An arginine on a helix stands out at this site, offering a positive charge, hydrogen-bond donors and a long stalk to pack against. It lies beside an exposed β-strand of the target, a DUF2188 domain-containing protein from Erythrobacteraceae. The binder is a nanobody, numbered sequentially along its chain. All structures and binding effects here are model predictions, so experiments could show something different.

Target sequence: MHQYCLVTRDAGGKQVAEIEFECLSIAGALDKAKTRLRGSKAELYEDGRPVCSMELVAHTGAWLIGSP

Starting nanobody: QVQLVESGGGLVQAGGSLRLACIASGRTSSIDAMAWFRQAPGKEREFVAAIVFSDGFLYYGESVKGRFTISRDNAKNTVYLQMNRLKPEDTAVYFCAAELDADGEPLEPSDYDFWGQGTQVTVSS

The arginine is target Arg36, which shares its helix with Lys32 and is followed by Arg38 in a loop. The strand runs through Val16 to Phe21. At the start, the binder's CDR2 and adjoining framework pair with this strand, while CDR3 reaches both arginines.

## Step 1: Positions 55 and 58

Asp55→Ser and Leu58→Trp alter CDR2, where Asp55 forms a salt bridge with target Arg36 and Leu58 pairs backbone to backbone with Glu20. The variant is a poorer predicted binder than the starting design.

Ser55 rests on Arg36 and hydrogen-bonds to Lys32 through its backbone. Trp58 keeps the pairing and adds contacts with Glu20 and Phe21. However, CDR3 loses hydrogen bonds to both target arginines, which may outweigh these gains.

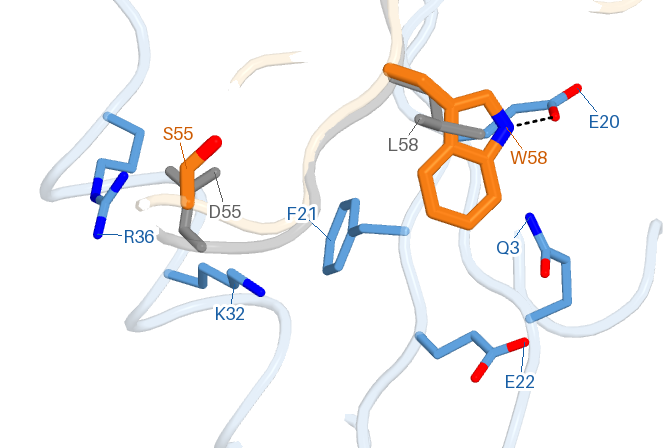
Binder Asp55→Ser and Leu58→Trp near target Glu20, Phe21, Lys32 and Arg36, with old side chains gray, new ones orange and target residues blue. Each close-up shows one of several predicted models, with close polar atoms joined by dashes; only those that persist from model to model count as bonds in the text.

## Step 2: Positions 57 and 58

Phe57→Ile comes with Leu58→Phe. The binder's Phe57 lies against target Ile19, Phe21, Lys32 and Arg36, and Leu58 pairs with Glu20. Predicted affinity decreases.

Phe58 preserves the backbone pairing, but Ile57 no longer reaches Ile19. A smaller, branched side chain probably spans the space between strand and helix less well than a ring.

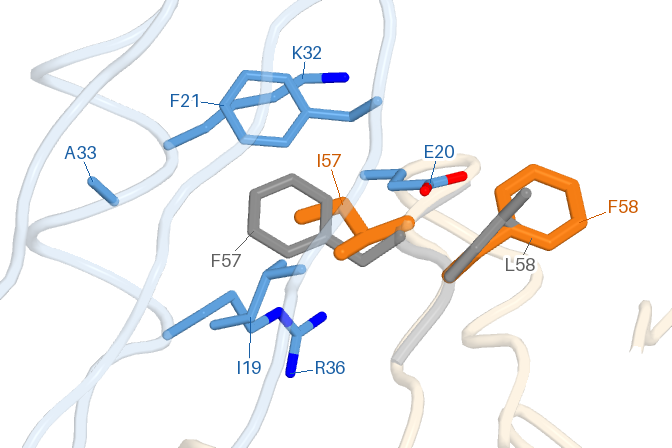
Binder Phe57→Ile and Leu58→Phe beside target Ile19, Glu20, Phe21, Lys32 and Arg36.

## Step 3: Positions 100, 102, 107 and 109

CDR3 receives Leu100→Val, Ala102→Val, Leu107→Thr and Pro109→Glu. Ala102 bonds through its backbone to target Arg36, Leu107 touches Ala17, and the other two have no stable contact. This design scores below the start.

Its placement on the target is uncertain, so new contacts cannot be read. Replacing a proline and adding branched residues may change the loop's shape.

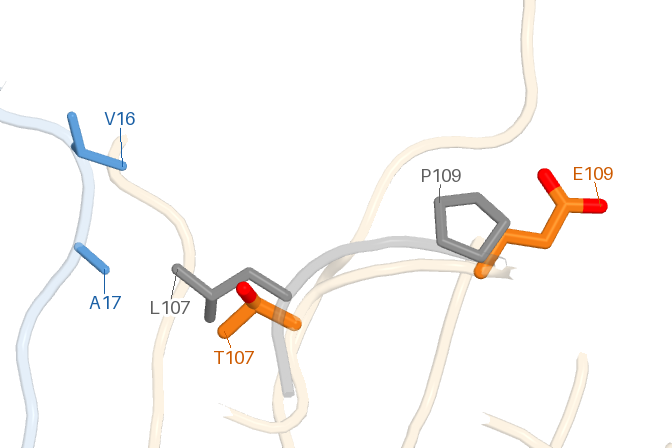
Binder Leu107→Thr and Pro109→Glu near target Val16 and Ala17.

## Step 4: Positions 57 and 104

Phe57→Gly removes the ring between the target's strand and helix, and Gly104→Thr changes a CDR3 residue whose backbone bonds to target Arg36. Predicted affinity falls sharply.

No reliable binding arrangement emerges. Glycine has no side chain to fill the ring's place, and threonine restricts the backbone more than glycine, so either could be responsible.

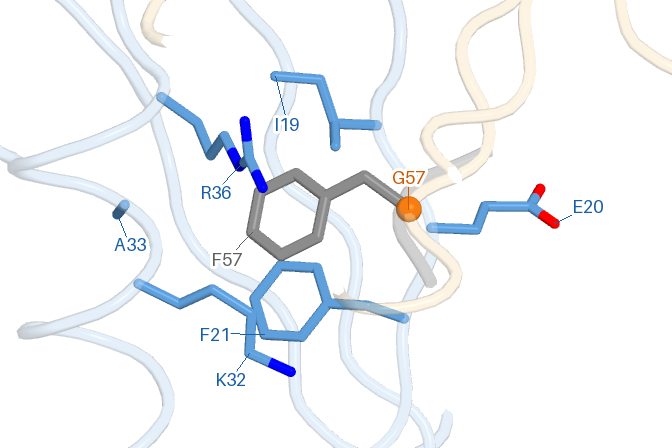
Binder Phe57→Gly amid target Ile19, Phe21, Lys32 and Arg36.

## Step 5: Positions 59 and 104

Tyr59→Arg replaces a CDR2 ring resting on target Ile19, while Gly104→Asn again changes the glycine bonded to Arg36. The result is a much poorer predicted binder.

The complex is too uncertain to interpret in detail. A positive charge near target Arg36 may be repelled, and the loop may also miss its glycine.

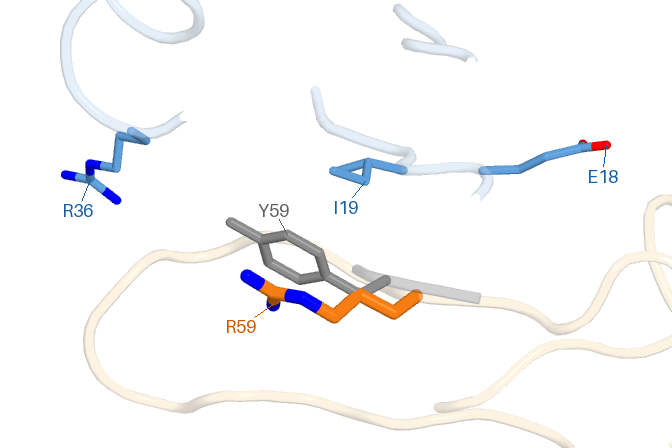
Binder Tyr59→Arg beside target Glu18, Ile19 and Arg36.

## Step 6: Positions 57 and 107

Phe57→Leu and Leu107→Lys change the binder residues that cover target Phe21 and its neighbours, and Ala17, respectively. The pair scores far below the starting design, which remains the best design so far.

Again the nanobody cannot be placed with confidence. Leucine lacks the ring's flat face, and lysine brings charge to a nonpolar contact, both plausible costs.

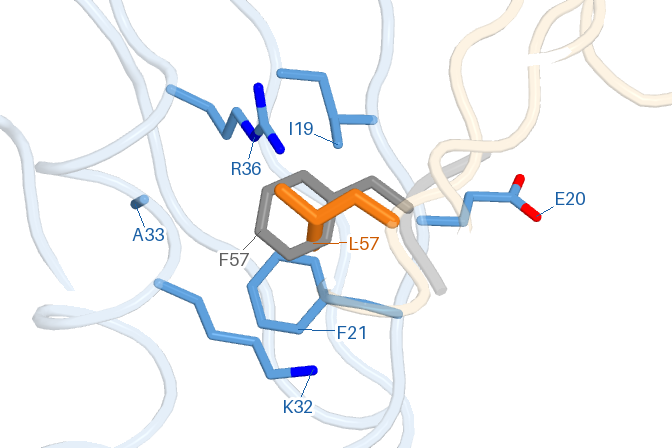
Binder Phe57→Leu among target Ile19, Phe21, Lys32 and Arg36.

## Step 7: Positions 53 and 55

Phe53→Ile and Asp55→Gly both fall in CDR2. Phe53 has no lasting target contact, and Asp55 holds the salt bridge to target Arg36. Predicted affinity increases greatly, and both mutations are carried forward.

Ile53 stays off the target, while the Gly55 backbone bonds to Lys32. Target Arg36 now packs against binder Val52 and hydrogen-bonds to Tyr59, though it loses its bond to Gly104. The salt bridge to target Arg38 passes from Asp103 to Glu105.

Ser55 also bonded to Lys32 in step 1, so that bond alone is an unlikely explanation. Glycine may leave room for Arg36 to settle against CDR2, although Ile53 could help by shaping the loop.

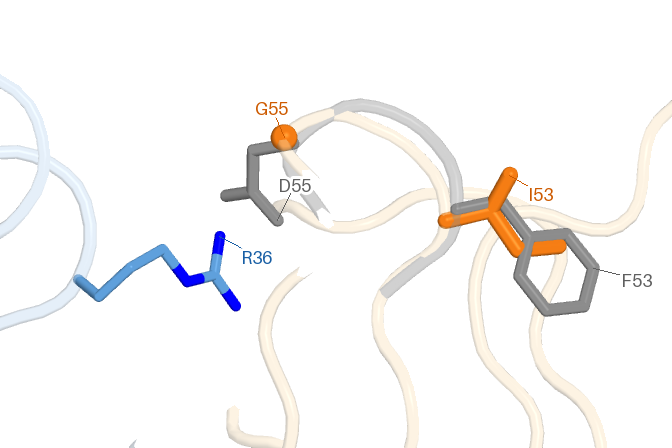
Binder Asp55→Gly and Phe53→Ile with target Arg36.

## Step 8: Positions 59 and 105

Tyr59→Leu is paired with Glu105→Asp. The binder's Tyr59 touches target Ile19 and bonds to Arg36, and Glu105 packs and forms a salt bridge with Arg38. The variant scores far below the step 7 design.

Asp105 retains both interactions, and Leu59 still touches Ile19. Leucine cannot hydrogen-bond to Arg36 through its side chain, making that loss the likelier cause.

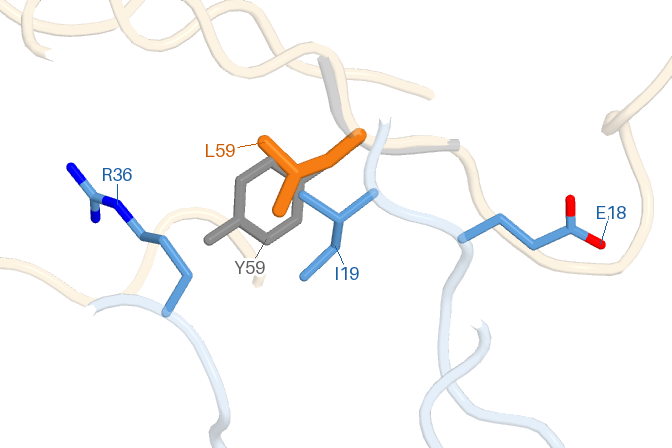
Binder Tyr59→Leu next to target Glu18, Ile19 and Arg36.

## Step 9: Positions 57 and 102

Phe57→Glu puts an acid in place of the ring between strand and helix. Ala102→Tyr enlarges a CDR3 residue whose backbone bonds to target Arg36. Together they make a far poorer predicted binder.

Glu57 forms salt bridges with target Lys32 and Arg36, and Tyr102 leans on Arg36, but that arginine loses binder Val52 and Tyr59. The new charge pairs may not repay the cost of burying an acid beside hydrophobic Ile19 and Phe21.

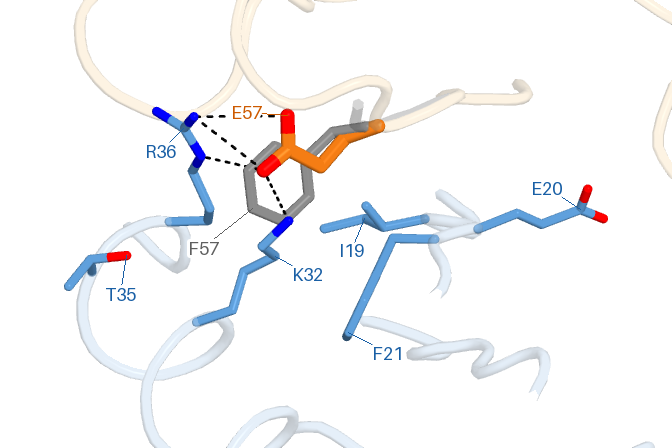
Binder Phe57→Glu with target Ile19, Phe21, Lys32 and Arg36.

## Step 10: Positions 29, 105, 107 and 112

Ser29→Phe in CDR1 joins Glu105→Asp, Leu107→Val and Tyr112→Phe in CDR3. Glu105 pairs with target Arg38 and Leu107 touches Ala17, while the other two make no regular contact. This combination is a better predicted binder and becomes the best design so far.

Asp105 leaves Arg38 and takes over the Ala17 contact, with Phe29, Val107 and Phe112 making no steady contact. The backbones of binder Asp103 and Gly104 now bond to Arg38 and Arg36, respectively. Binder Leu58 gains packing on Glu20, while Tyr60 loses its backbone pairing with Glu18. CDR3 may sit more favorably, but no single mutation can be credited.

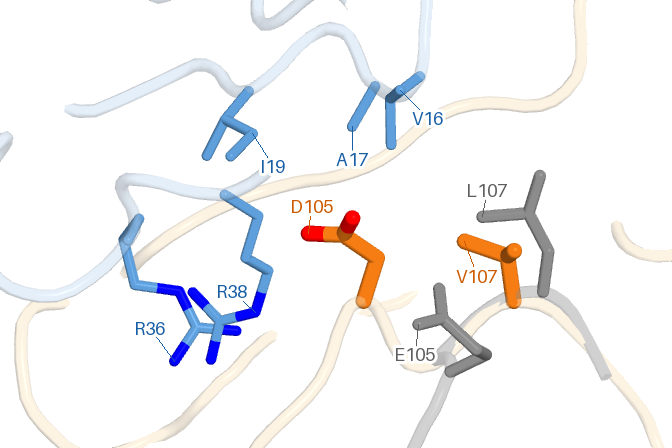
Binder Glu105→Asp and Leu107→Val near target Ala17, Arg36 and Arg38, with the old binder laid onto the new pose.

## Step 11: Positions 53, 55, 99 and 105

The mutations are Ile53→Leu, Gly55→Asp, Glu99→Leu and Asp105→Glu. Of the old residues, only Gly55, bonded to target Lys32, and Asp105, against Ala17, consistently meet the target. Predicted affinity decreases steeply.

Asp55 restores its salt bridge, and Glu105 reaches target Thr8, Ile19 and the stretch from Arg36 to Arg38. Yet binder Tyr59 and Gly104 both lose their bonds to Arg36. As step 7 suggests, an aspartate at 55 may hold the arginine in a less useful position.

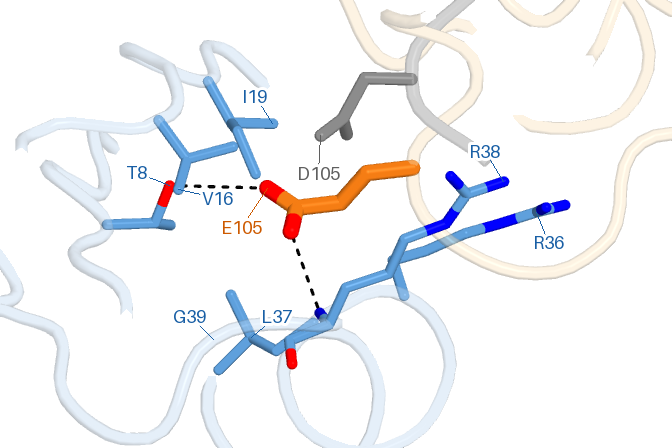
Binder Asp105→Glu near target Thr8, Ile19, Arg36, Leu37 and Arg38.

## Step 12: Positions 57, 58, 59 and 105

Phe57→Ile, Leu58→Val and Tyr59→Phe change the CDR2 stretch that contacts target Ile19 through Phe21 and Arg36. Asp105→Gly removes the side chain beside Ala17. The design scores well below the best design so far.

The model settles on no dependable complex. Losing both the ring at 57 and the hydroxyl at 59 plausibly weakens the hold on Arg36.

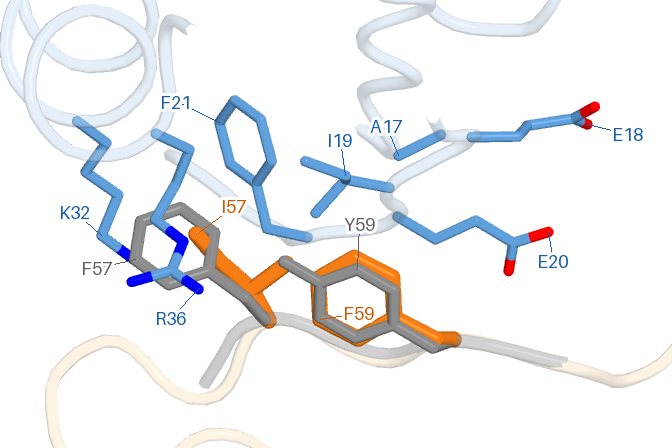
Binder Phe57→Ile and Tyr59→Phe near target Ile19, Phe21 and Arg36, with the variant laid onto the earlier design's pose.

## Step 13: Positions 56 and 105

Gly56→Asp changes a CDR2 residue that only grazes target Glu20 and Phe21, and Asp105→Phe replaces the Ala17 contact. The variant is a poorer predicted binder.

Asp56 remains peripheral, while Phe105 lies on target Ile19 and Arg36. Binder Asp32 and Asp103 gain salt bridges to Arg36 and Arg38, respectively, but Tyr59 loses its hydrogen bond. The new ring may crowd the surface Tyr59 uses.

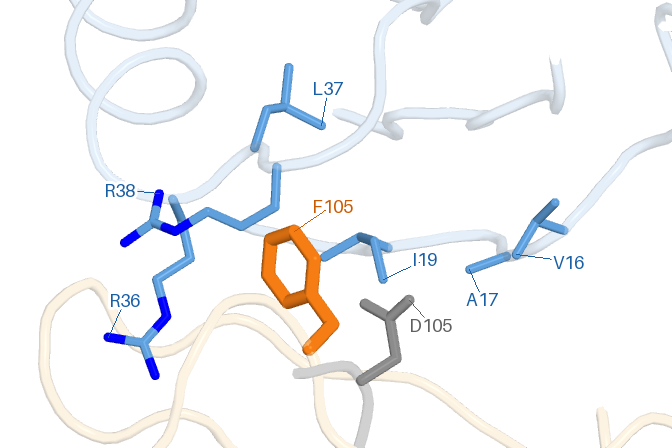
Binder Asp105→Phe beside target Ala17, Ile19 and Arg36.

## Step 14: Positions 52 and 59

Val52→Arg and Tyr59→Leu alter CDR2 residues that meet target Arg36, by packing and hydrogen bonding respectively. A large drop in predicted affinity follows.

The binding geometry is unresolved. Arg52 would probably repel the target's arginine, while Leu59 lacks the hydroxyl to hold it.

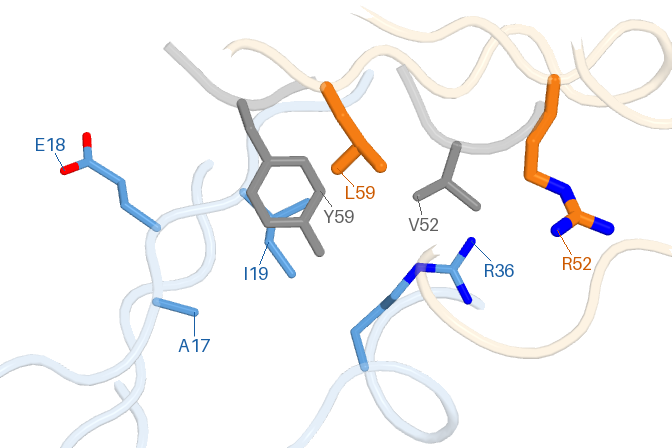
Binder Val52→Arg and Tyr59→Leu near target Ile19 and Arg36.

## Step 15: Positions 103 and 105

Asp103→Glu and Asp105→Ser modify CDR3, where the Asp103 backbone bonds to target Arg38 and Asp105 touches Ala17. This variant scores far below the step 10 design.

Glu103 only brushes the arginines, and Ser105 takes up the backbone bond to Arg38. Binder Tyr60 regains its pairing with Glu18, but Tyr59 lets go of Arg36. The CDR3 changes may shift how CDR2 sits.

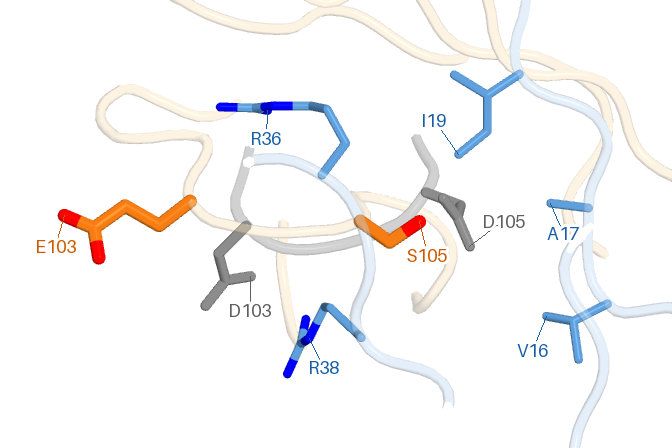
Binder Asp103→Glu and Asp105→Ser near target Ala17, Arg36 and Arg38.

## Step 16: Positions 54 and 102

Ser54→Asn changes a CDR2 residue without a stable target contact. Ala102→Thr changes a CDR3 residue that by now only skims target Arg36. Predicted affinity increases, and both mutations are kept.

Asn54 stays clear of the target and Thr102 remains marginal, so the contacts do not explain the gain.

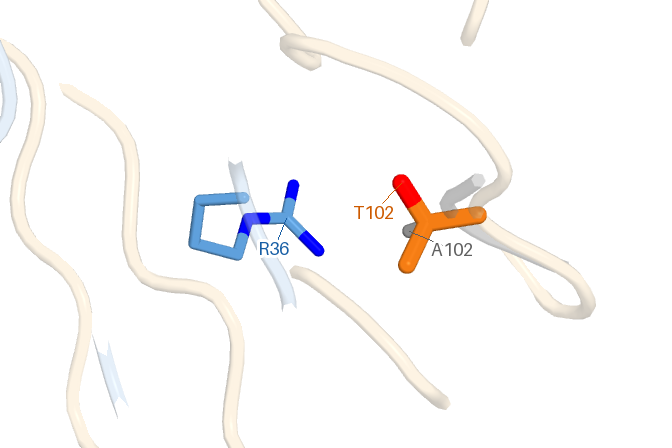
Binder Ala102→Thr beside target Arg36.

## The design and its target

The step 16 design is the best overall, a far better predicted binder than the start, with a confidently modelled interface. It carries Ser29→Phe, Phe53→Ile, Ser54→Asn, Asp55→Gly, Ala102→Thr, Glu105→Asp, Leu107→Val and Tyr112→Phe.

Final nanobody: QVQLVESGGGLVQAGGSLRLACIASGRTFSIDAMAWFRQAPGKEREFVAAIVINGGFLYYGESVKGRFTISRDNAKNTVYLQMNRLKPEDTAVYFCAAELDTDGDPVEPSDFDFWGQGTQVTVSS

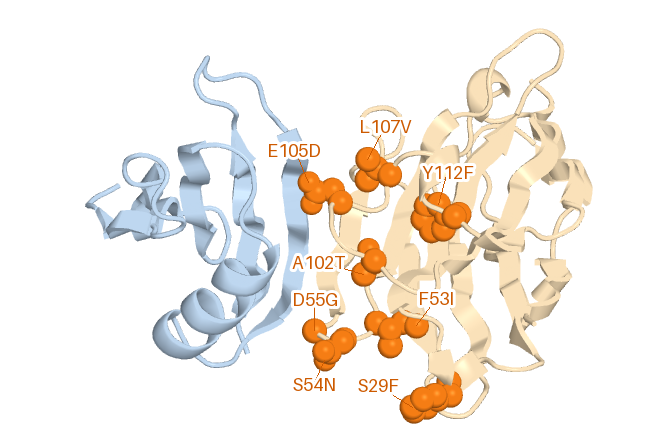
The final complex, with the target pale blue, the binder pale orange and side chains that differ from the start as orange spheres.

Because mutations always came in groups, individual preferences are inferences. The predictions favor an interface built on CDR2, with Phe57 spanning target Ile19, Phe21, Lys32 and Arg36, and Tyr59 covering Ile19 while hydrogen-bonding to Arg36. Every variant replacing either ring fared worse. Along the target strand, binder Leu58 pairs with Glu20, Tyr60 packs against it, and Lys65 forms a salt bridge with Glu18.

The predictions also favor glycines at binder positions 55 and 104, whose backbones bond to target Lys32 and Arg36, and a short aspartate at 105 beside Ala17. They argue against positive charge at 52 or 59, an acid at 55 or 57, and added salt bridges or bulk that cost Tyr59 its bond to Arg36.